Our starting design is a minibinder of 64 residues, folded into two helices: SIEEKEEQFLEIKKKFSKAFKKVFEKYVEKRGGKVSFFEKLFFFILFIFLAFLLLRLHFLLTDN

Its target is a bacterial DUF218 domain-containing protein: MSNGTRFGFWYCLRSVITAGSLFVAANYAISMATVYQFSHPQLLSEADAAIVLGAAAWDKRPSPVFRERINHAINLYRAGKVKKILFTGGSPRSGFMTEAAVGRRYAIRNGVDASDIIYENHSRDTWQNLVNAQALAEDNDINTFIIVSDPYHLARACIMARDLGLDVQVSPTPTTRYTATQSKLRFLAQESYTLMVYQWVKHLAHFPQLIQSFRSKFSSFS

Structure prediction before any mutation:
Amino acid sequence: MSNGTRFGFWYCLRSVITAGSLFVAANYAISMATVYQFSHPQLLSEADAAIVLGAAAWDKRPSPVFRERINHAINLYRAGKVKKILFTGGSPRSGFMTEAAVGRRYAIRNGVDASDIIYENHSRDTWQNLVNAQALAEDNDINTFIIVSDPYHLARACIMARDLGLDVQVSPTPTTRYTATQSKLRFLAQESYTLMVYQWVKHLAHFPQLIQSFRSKFSSFS
Amino acid sequence: SIEEKEEQFLEIKKKFSKAFKKVFEKYVEKRGGKVSFFEKLFFFILFIFLAFLLLRLHFLLTDN
């Protein structure tokens, strides 16, 4: 290494760190734009079922967050936008009522016909909720869905559902309990991070193809 | 489907690869053909970063 080639190790290291930082920031910004895009109300076509994604339940009652999701699904059902409501989610502890059972109980008490409710009690996260919803849908001739959740959760839920092959629309809860600026920013930031990680894992299959393409062209230059 | 979007991206990736190669060749020309190992490494890393960002943008624009 000669003194005349200062574009060596240190400049390359600084340039790589700078490019890497910009790369992470750009990925996060793309994820945030995606979360924000999906958070807005859309014109809905009729679907076979609404999927109500679980949230905390409090001793046989839904949390305020979960309650507002259930209320929105009930409103879609009453408006004829869906024929059935699908609840998913297991128990947070042994002996406690499952999130799905709490949601079903609340919906029945609010006038939803029990025969129009489908549920499963085992899911522990969003991915499992959607996998188990797909299985229930197959058993009940349900082909189209509207996912009901808080606005900033919809992007991750929708993308996961479509990656599973589900035919979905999204509908943000209009009465979401995330109303304070700080709670909205925290939710947006958390969902943007989680979506970024999900997308990175999903697209790892393209990484070897990217390397191979540049490696072959790099070889022809050297 | 994800398979269809992946096939569409392969065509975009080919066009990007050609454009990036031209930029690198122009850089090499400006340097009089003298490009260090570290310069080659930086362009390789930059290519990988930009290609991944392009993939992210492709899926963002086609998921709507």
């Amino acid at each position: 290494m000669s003194n005349g080639t200062r574009f060596g190790f240190w400049y390359c290291l600084r340039s790589v760190i700078t490019a890497g930082s910009l790369f992470v920031a750009a990925n996060y910004a793309i994820s945030m734009a995606t979360v924000y895009q999906f958070s807005h109300p859309q014109l809905l076509s009729e679907a076979d079922a609404a999927i109500v994604l679980g949230a905390a339940a409090w001793d046989k009652r839904p949390s305020p967050v979960f309650r507002e999701r259930i209320n929105h699904a009930i409103n879609l059902y009453r408006a004829g936008k869906v024929k059935k409501i699908l609840f998913t989610g297991g128990s947070p502890r042994s002996g406690f009522m499952t999130e799905a059972a709490v949601g079903r109980r609340y919906a029945i008490r609010n006038g939803v016909d029990a025969s129009d409710i489908i549920y499963e009690n085992h899911s522990r996260d969003t991915w499992q909720n959607l996998v188990n919803a797909q299985a229930l849908a197959e058993d009940n001739d349900i082909n189209t869905f509207i996912i009901v959740s808080d606005p900033y959760h919809l992007a991750r839920a929708c993308i996961m559902a479509r990656d599973l092959g589900l035919d979905v629309q999204v509908s943000p809860t209009p009465t979401t309990r995330y109303t304070a600026t700080q709670s909205k920013l925290r939710f947006l930031a958390q969902e943007s991070y989680t979506l970024m990680v999900y997308q990175w894992v999903k697209h790892l299959a393209h990484f070897p193809q990217l390397i191979q393409s540049f490696r072959s062209k790099f070889s022809s230059f050297s | 489907s994800i398979e269809e979007k992946e096939e569409q991206f392969l065509e975009i990736k080919k066009k990007f690869s050609k454009a990036f190669k031209k930029v690198f060749e122009k850089y090499v020309e400006k340097r009089g053909g003298k490009v260090s190992f570290f310069e080659k490494l930086f362009f390789f890393i930059l290519f990988i970063f930009l290609a991944f960002l392009l993939l992210r943008l492709h899926f963002l624009l086609t998921d709507n």

Every structure and outcome here reflects a computed prediction of the interface, and none comes from an experiment.

The binder's second helix lies along a largely hydrophobic stretch of the target. Near one end, binder F38 and F42 meet target F9, C12 and S15. In the middle, binder F49, F52 and L53 surround target F23, while binder R56 hydrogen bonds to target N27 and S31. The first helix makes lighter contact, with target H206, K217 and F221.

Our first candidate combines I45->S and N64->E. Binder I45 only grazes target V16, and N64, at the binder's tail, brushes target Q37 and F38. Does this candidate gain or lose affinity? It is predicted to lose affinity. No reliable bound arrangement emerges, and such faint original contacts do little to explain why.

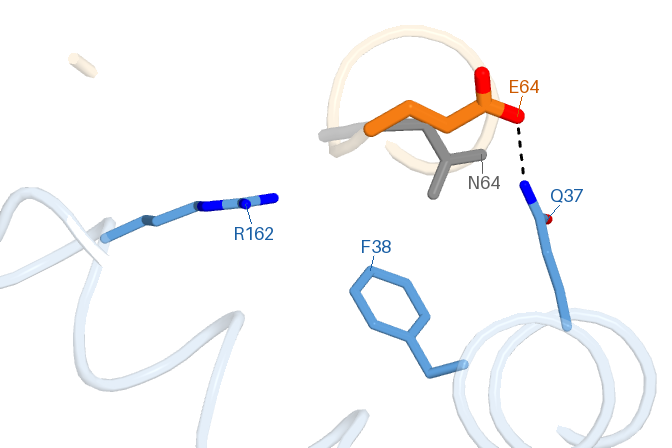
N64->E beside target Q37, F38 and R162, with the old side chain gray, the new one orange and target residues blue. In every panel, a dashed line is a polar contact in that particular model; the text follows the consensus of the predictions, so the two can differ.

Now take F52->I with R56->L. Binder F52 sits among target F23, N27, W200 and H203, and R56, besides its hydrogen bonds, leans on target I30 and Q199. Is binding tighter or looser than in the running best? Looser, the prediction says, with no dependable placement. Leucine cannot make arginine's side-chain hydrogen bonds and isoleucine covers less surface than phenylalanine, so either could contribute.

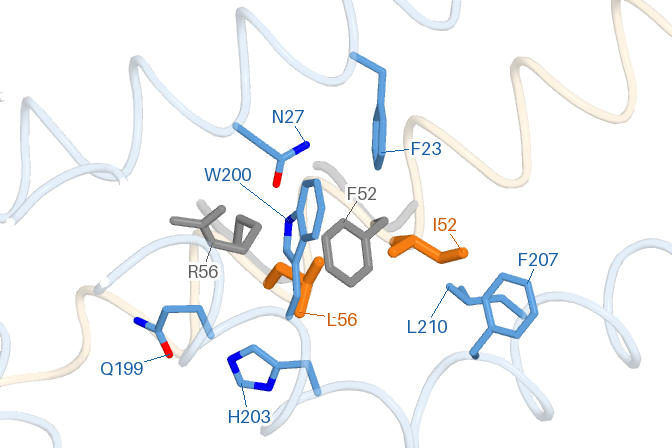
R56->L and F52->I, overlaid on the earlier pose, near target F23, N27, W200 and H203.

Suppose we pair K21->W, at a first-helix lysine resting on target F221, with F52->H, at the ring beside target F23 and W200. Would that be a step backward? Yes, predicted binding worsens. The binder's position becomes uncertain, so we cannot tell whether the bulky tryptophan or the more polar histidine is responsible.

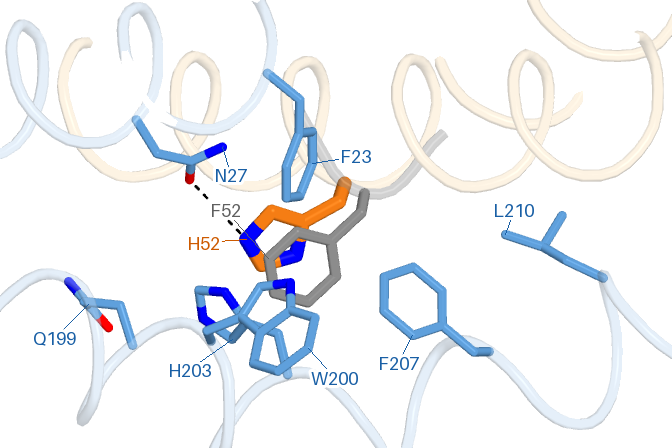
F52->H among target F23, N27, W200 and H203.

Next come F49->G and N64->S. Binder F49 covers target A19, G20 and F23, while N64 skims target Q37 and F38. Does affinity rise or fall? Computed affinity falls, and no clear pose is found. Small alanine and glycine residues leave room on the target helix for a large ring, and removing it probably leaves that patch bare.

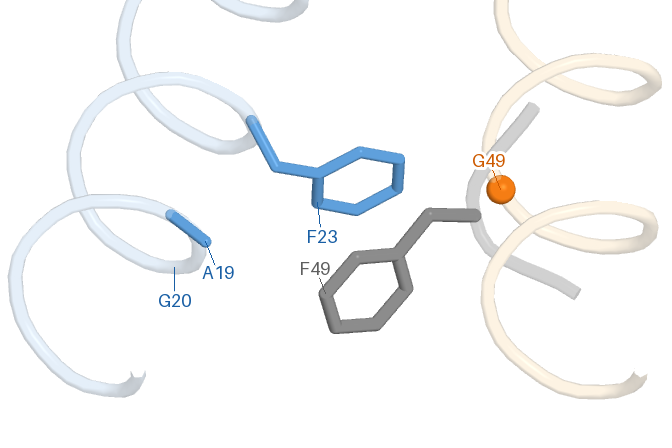
F49->G opposite target A19, G20 and F23.

Consider L60->F with D63->Q. Binder L60, late in the second helix, touches target I30 and T34, and D63, in the tail, hardly reaches target F38 and R162. Does this candidate hold on more tightly or more loosely? Far more tightly, by prediction, and it becomes the running best. F60 keeps leucine's partners and adds target A33, Q63 settles against target F38, and binder I2 now meets target H206. Fuller packing near the tail is a plausible reason, though we cannot divide the credit.

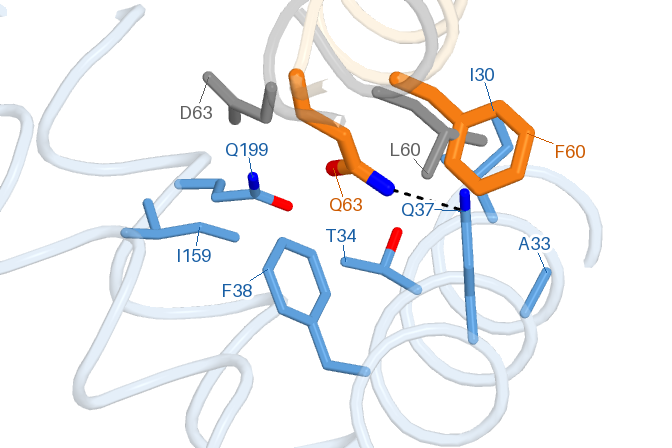
L60->F and D63->Q with target I30, A33, T34 and F38.

In that design, binder E6 lies against target H206, and R56 still bonds to target N27 and S31. Would E6->M with R56->K set us back? Yes, modelled binding worsens sharply, leaving no trustworthy pose. Lysine keeps the charge but lacks arginine's broad, branched hydrogen-bonding tip, which may matter here, although the methionine could share the blame.

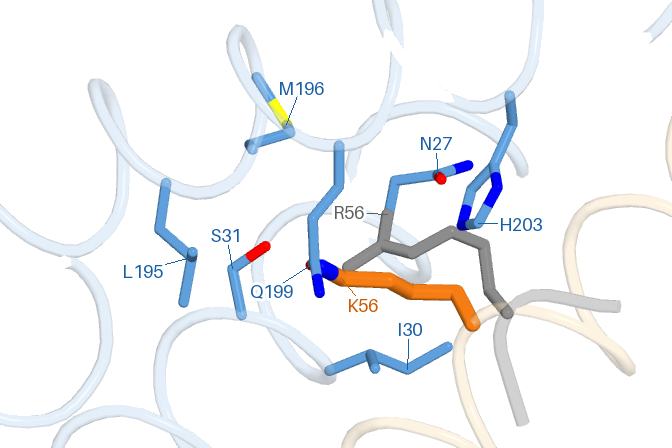
R56->K, overlaid on the earlier pose, near target N27, I30, S31 and Q199.

Try R31->W with F42->K. Binder R31, on the first helix, just grazes target N3 and R6, while F42 rests on target F7 and S15. Is affinity gained or lost? A great deal is predicted to be lost. The binder cannot be placed with confidence, perhaps because a charged lysine is a poor substitute for a ring against target F7.

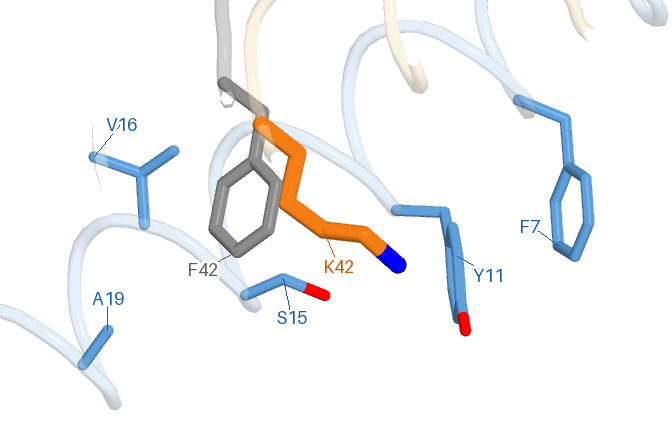
F42->K beside target F7, S15 and V16.

Binder F38 lies across target F7, G8, F9 and C12, and I45 now sits against target V16. Do F38->W and I45->E tighten or loosen binding? They loosen it greatly in the prediction. W38 keeps all those partners except F7, and E45 still meets V16. A carboxylate pressed against valine is probably costly, though the larger ring may also contribute.

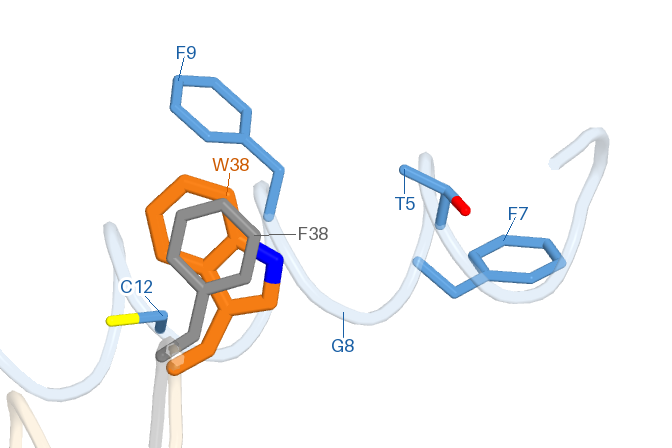
F38->W against target F7, G8, F9 and C12.

Now weigh F44->K and F49->D. Binder F44 touches target F218, and F49 covers target A19, G20 and F23. Is this a step backward? Yes, a large one for predicted binding, and no convincing pose remains. Both mutations put charges opposite nonpolar surface, which likely offers nothing to repay the water they must shed.

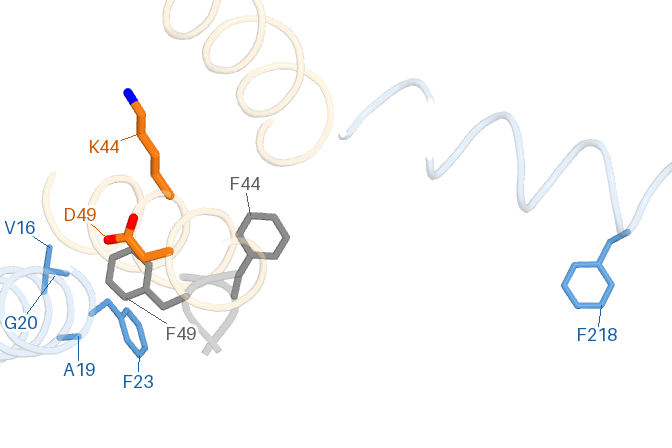
F49->D and F44->K with target A19, G20, F23 and F218.

Turn to F52->Y and F59->E. Binder F52 here contacts target F23, W200, H203 and F207, and F59 leans on that same H203. Does the candidate gain or lose affinity? It gains predicted affinity, and both mutations are carried forward. Y52 nestles among target F23, N27, W200 and H203, and both new side chains hydrogen bond to H203. The first helix gives up target K202 and H206 and picks up contacts with F214 and K217. The histidine seems to favor polar partners.

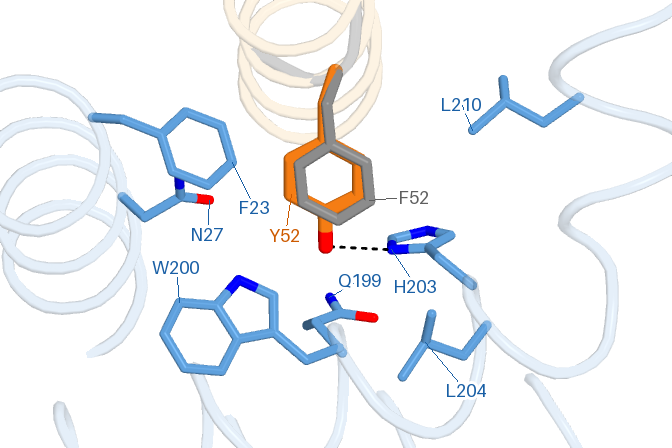
F52->Y among target F23, N27, W200 and H203.

Binder K13, on the first helix, lies against target F214, while binder F38 touches target G8, F9 and C12. Is binding tighter or looser with K13->L and F38->Y? Tighter, as modelled, making this the running best. L13 keeps target F214, Y38 adds target F7, binder L10 meets target S213 and F214, and binder E6 hydrogen bonds to S213, though some other first-helix contacts go. Leucine plausibly suits an aromatic neighbor better than lysine does, but the tyrosine may matter as much.

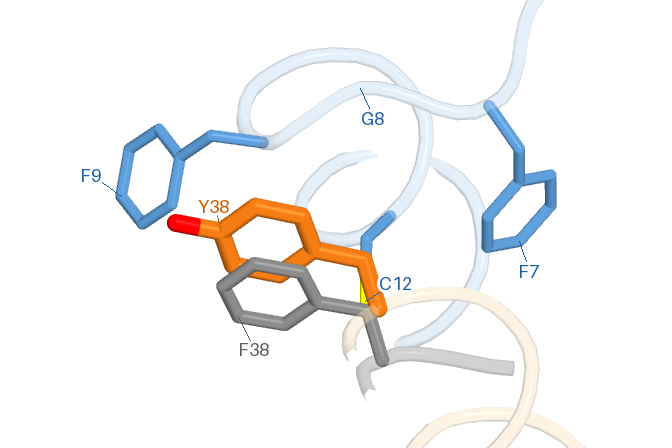
F38->Y against target F7, G8, F9 and C12.

Take R56->G with F60->L. Binder R56 bonds to target N27 and S31, and F60 lies on target A33, T34 and Q37. Would we lose ground? Yes, predicted binding is far worse. G56 merely brushes target I30, whereas L60 still contacts target I30, A33 and T34. The vanished hydrogen bonds are a likely cause, and the smaller side chain at 60 may add to the cost.

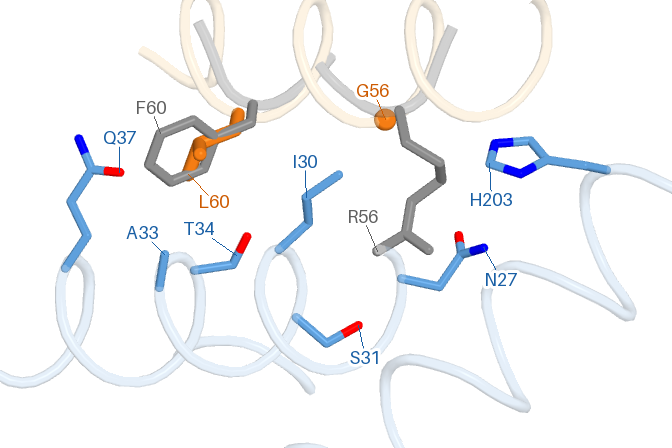
F60->L and R56->G with target N27, I30, S31, A33 and T34.

Next are K18->E and Y52->E. Binder K18 has no consistent target partner, while Y52 touches target F23, N27 and W200 and bonds to H203. Does affinity go up or down? Neither, since computed affinity is about the same, and the running best stays. E18 also lacks a steady partner, while E52 keeps target F23 and the bond to H203. In this setting a ring at 52 appears dispensable.

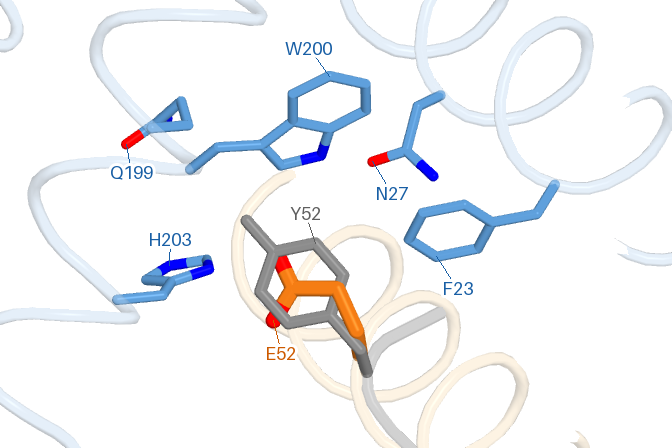
Y52->E among target F23, N27, W200 and H203.

Binder K14 stretches along target F218 and F221, and R56 bridges target N27 and S31. Would K14->L with R56->H bind more tightly or more loosely? Much more loosely, the prediction says, with no settled pose. Histidine may be too short to reach arginine's partners, though we cannot separate its effect from the leucine's.

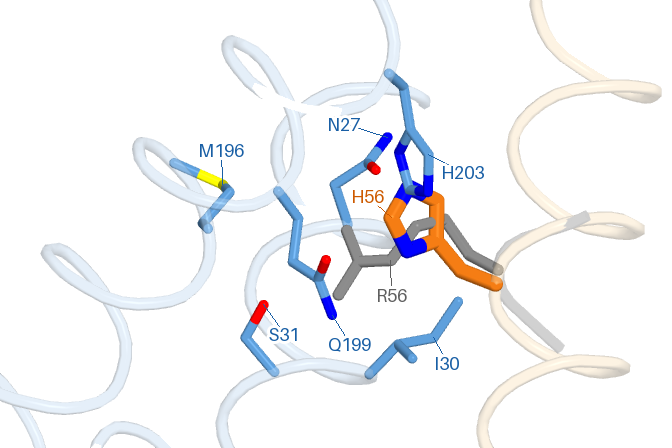
R56->H, overlaid on the earlier pose, near target N27, I30, S31 and Q199.

Y38->V and Q63->N alter opposite ends of the interface, where binder Y38 spans target F7, G8, F9 and C12 and binder Q63 rests on target F38. Is that a step backward? Yes, modelled binding worsens. V38 reaches only target C12, N63 just skims target R162, and binder S36 and E39 lose hold of target F7. The shorter side chains probably leave both ends less well covered.

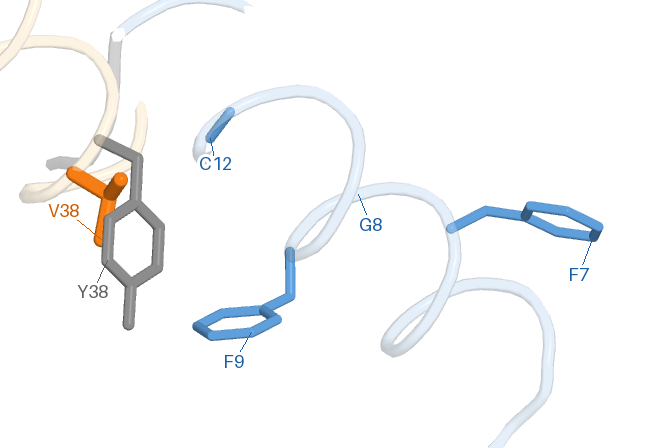
Y38->V beside target F7, G8, F9 and C12.

Consider F49->A with Y52->D. Binder F49 covers target A19, G20 and F23, and Y52 sits among target F23, N27, W200 and H203. Is affinity gained or lost? The predicted loss is large. A49 retains only target F23, and D52 only the hydrogen bond to H203. Since glutamate was tolerated at 52, suspicion falls on losing F49, although aspartate is shorter and gives up packing too.

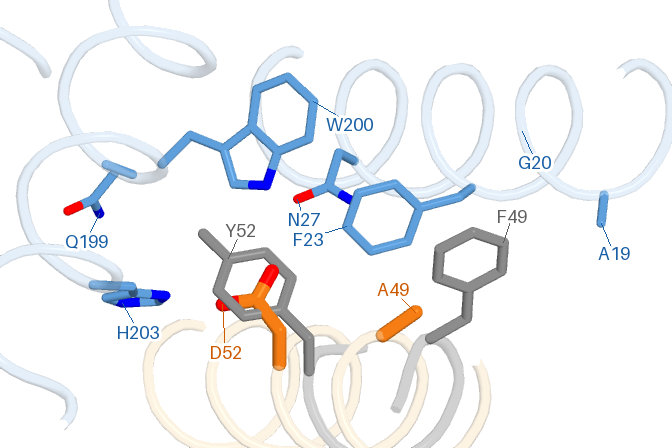
Y52->D and F49->A with target A19, G20, F23 and H203.

The best design overall carries K13->L, F38->Y, F52->Y, F59->E, L60->F and D63->Q. Its interface is confidently modelled, and it is predicted to bind far better than the start: SIEEKEEQFLEILKKFSKAFKKVFEKYVEKRGGKVSFYEKLFFFILFIFLAYLLLRLHEFLTQN

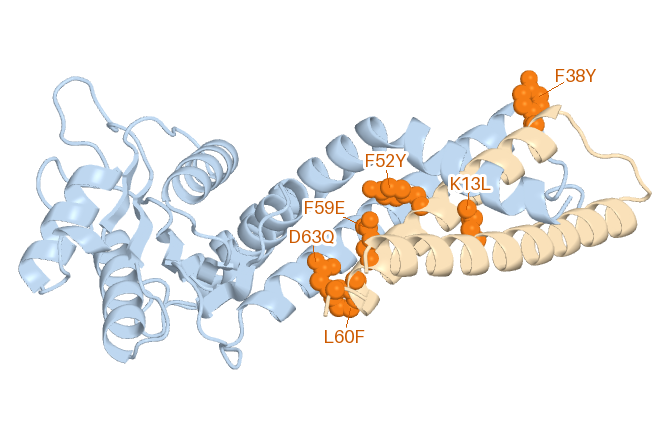
The whole final complex, with the target pale blue, the binder pale orange and side chains that differ from the start as orange spheres.

So what does this target want? Because the mutations came in pairs, each position's role is an inference, but the predictions favor a long hydrophobic helix face with a few well-placed polar groups. On the binder, that means tyrosine at 38 and phenylalanine at 42 around target F7, phenylalanine at 49 over target A19, G20 and F23, and phenylalanine at 60 with glutamine at 63 near target T34 and F38. Leucine at 13 supports the first helix against target F214.

For polar contacts, the predictions favor arginine at binder position 56, bonding to target N27 and S31, since every candidate replacing it fares worse. They also favor hydrogen-bonding partners for target H203, with tyrosine or glutamate at 52 and glutamate at 59. They disfavor shrinking the binder's side chains at 38 or 49, and placing charges at 42, 44, 45 or 49, where the target offers mostly nonpolar surface.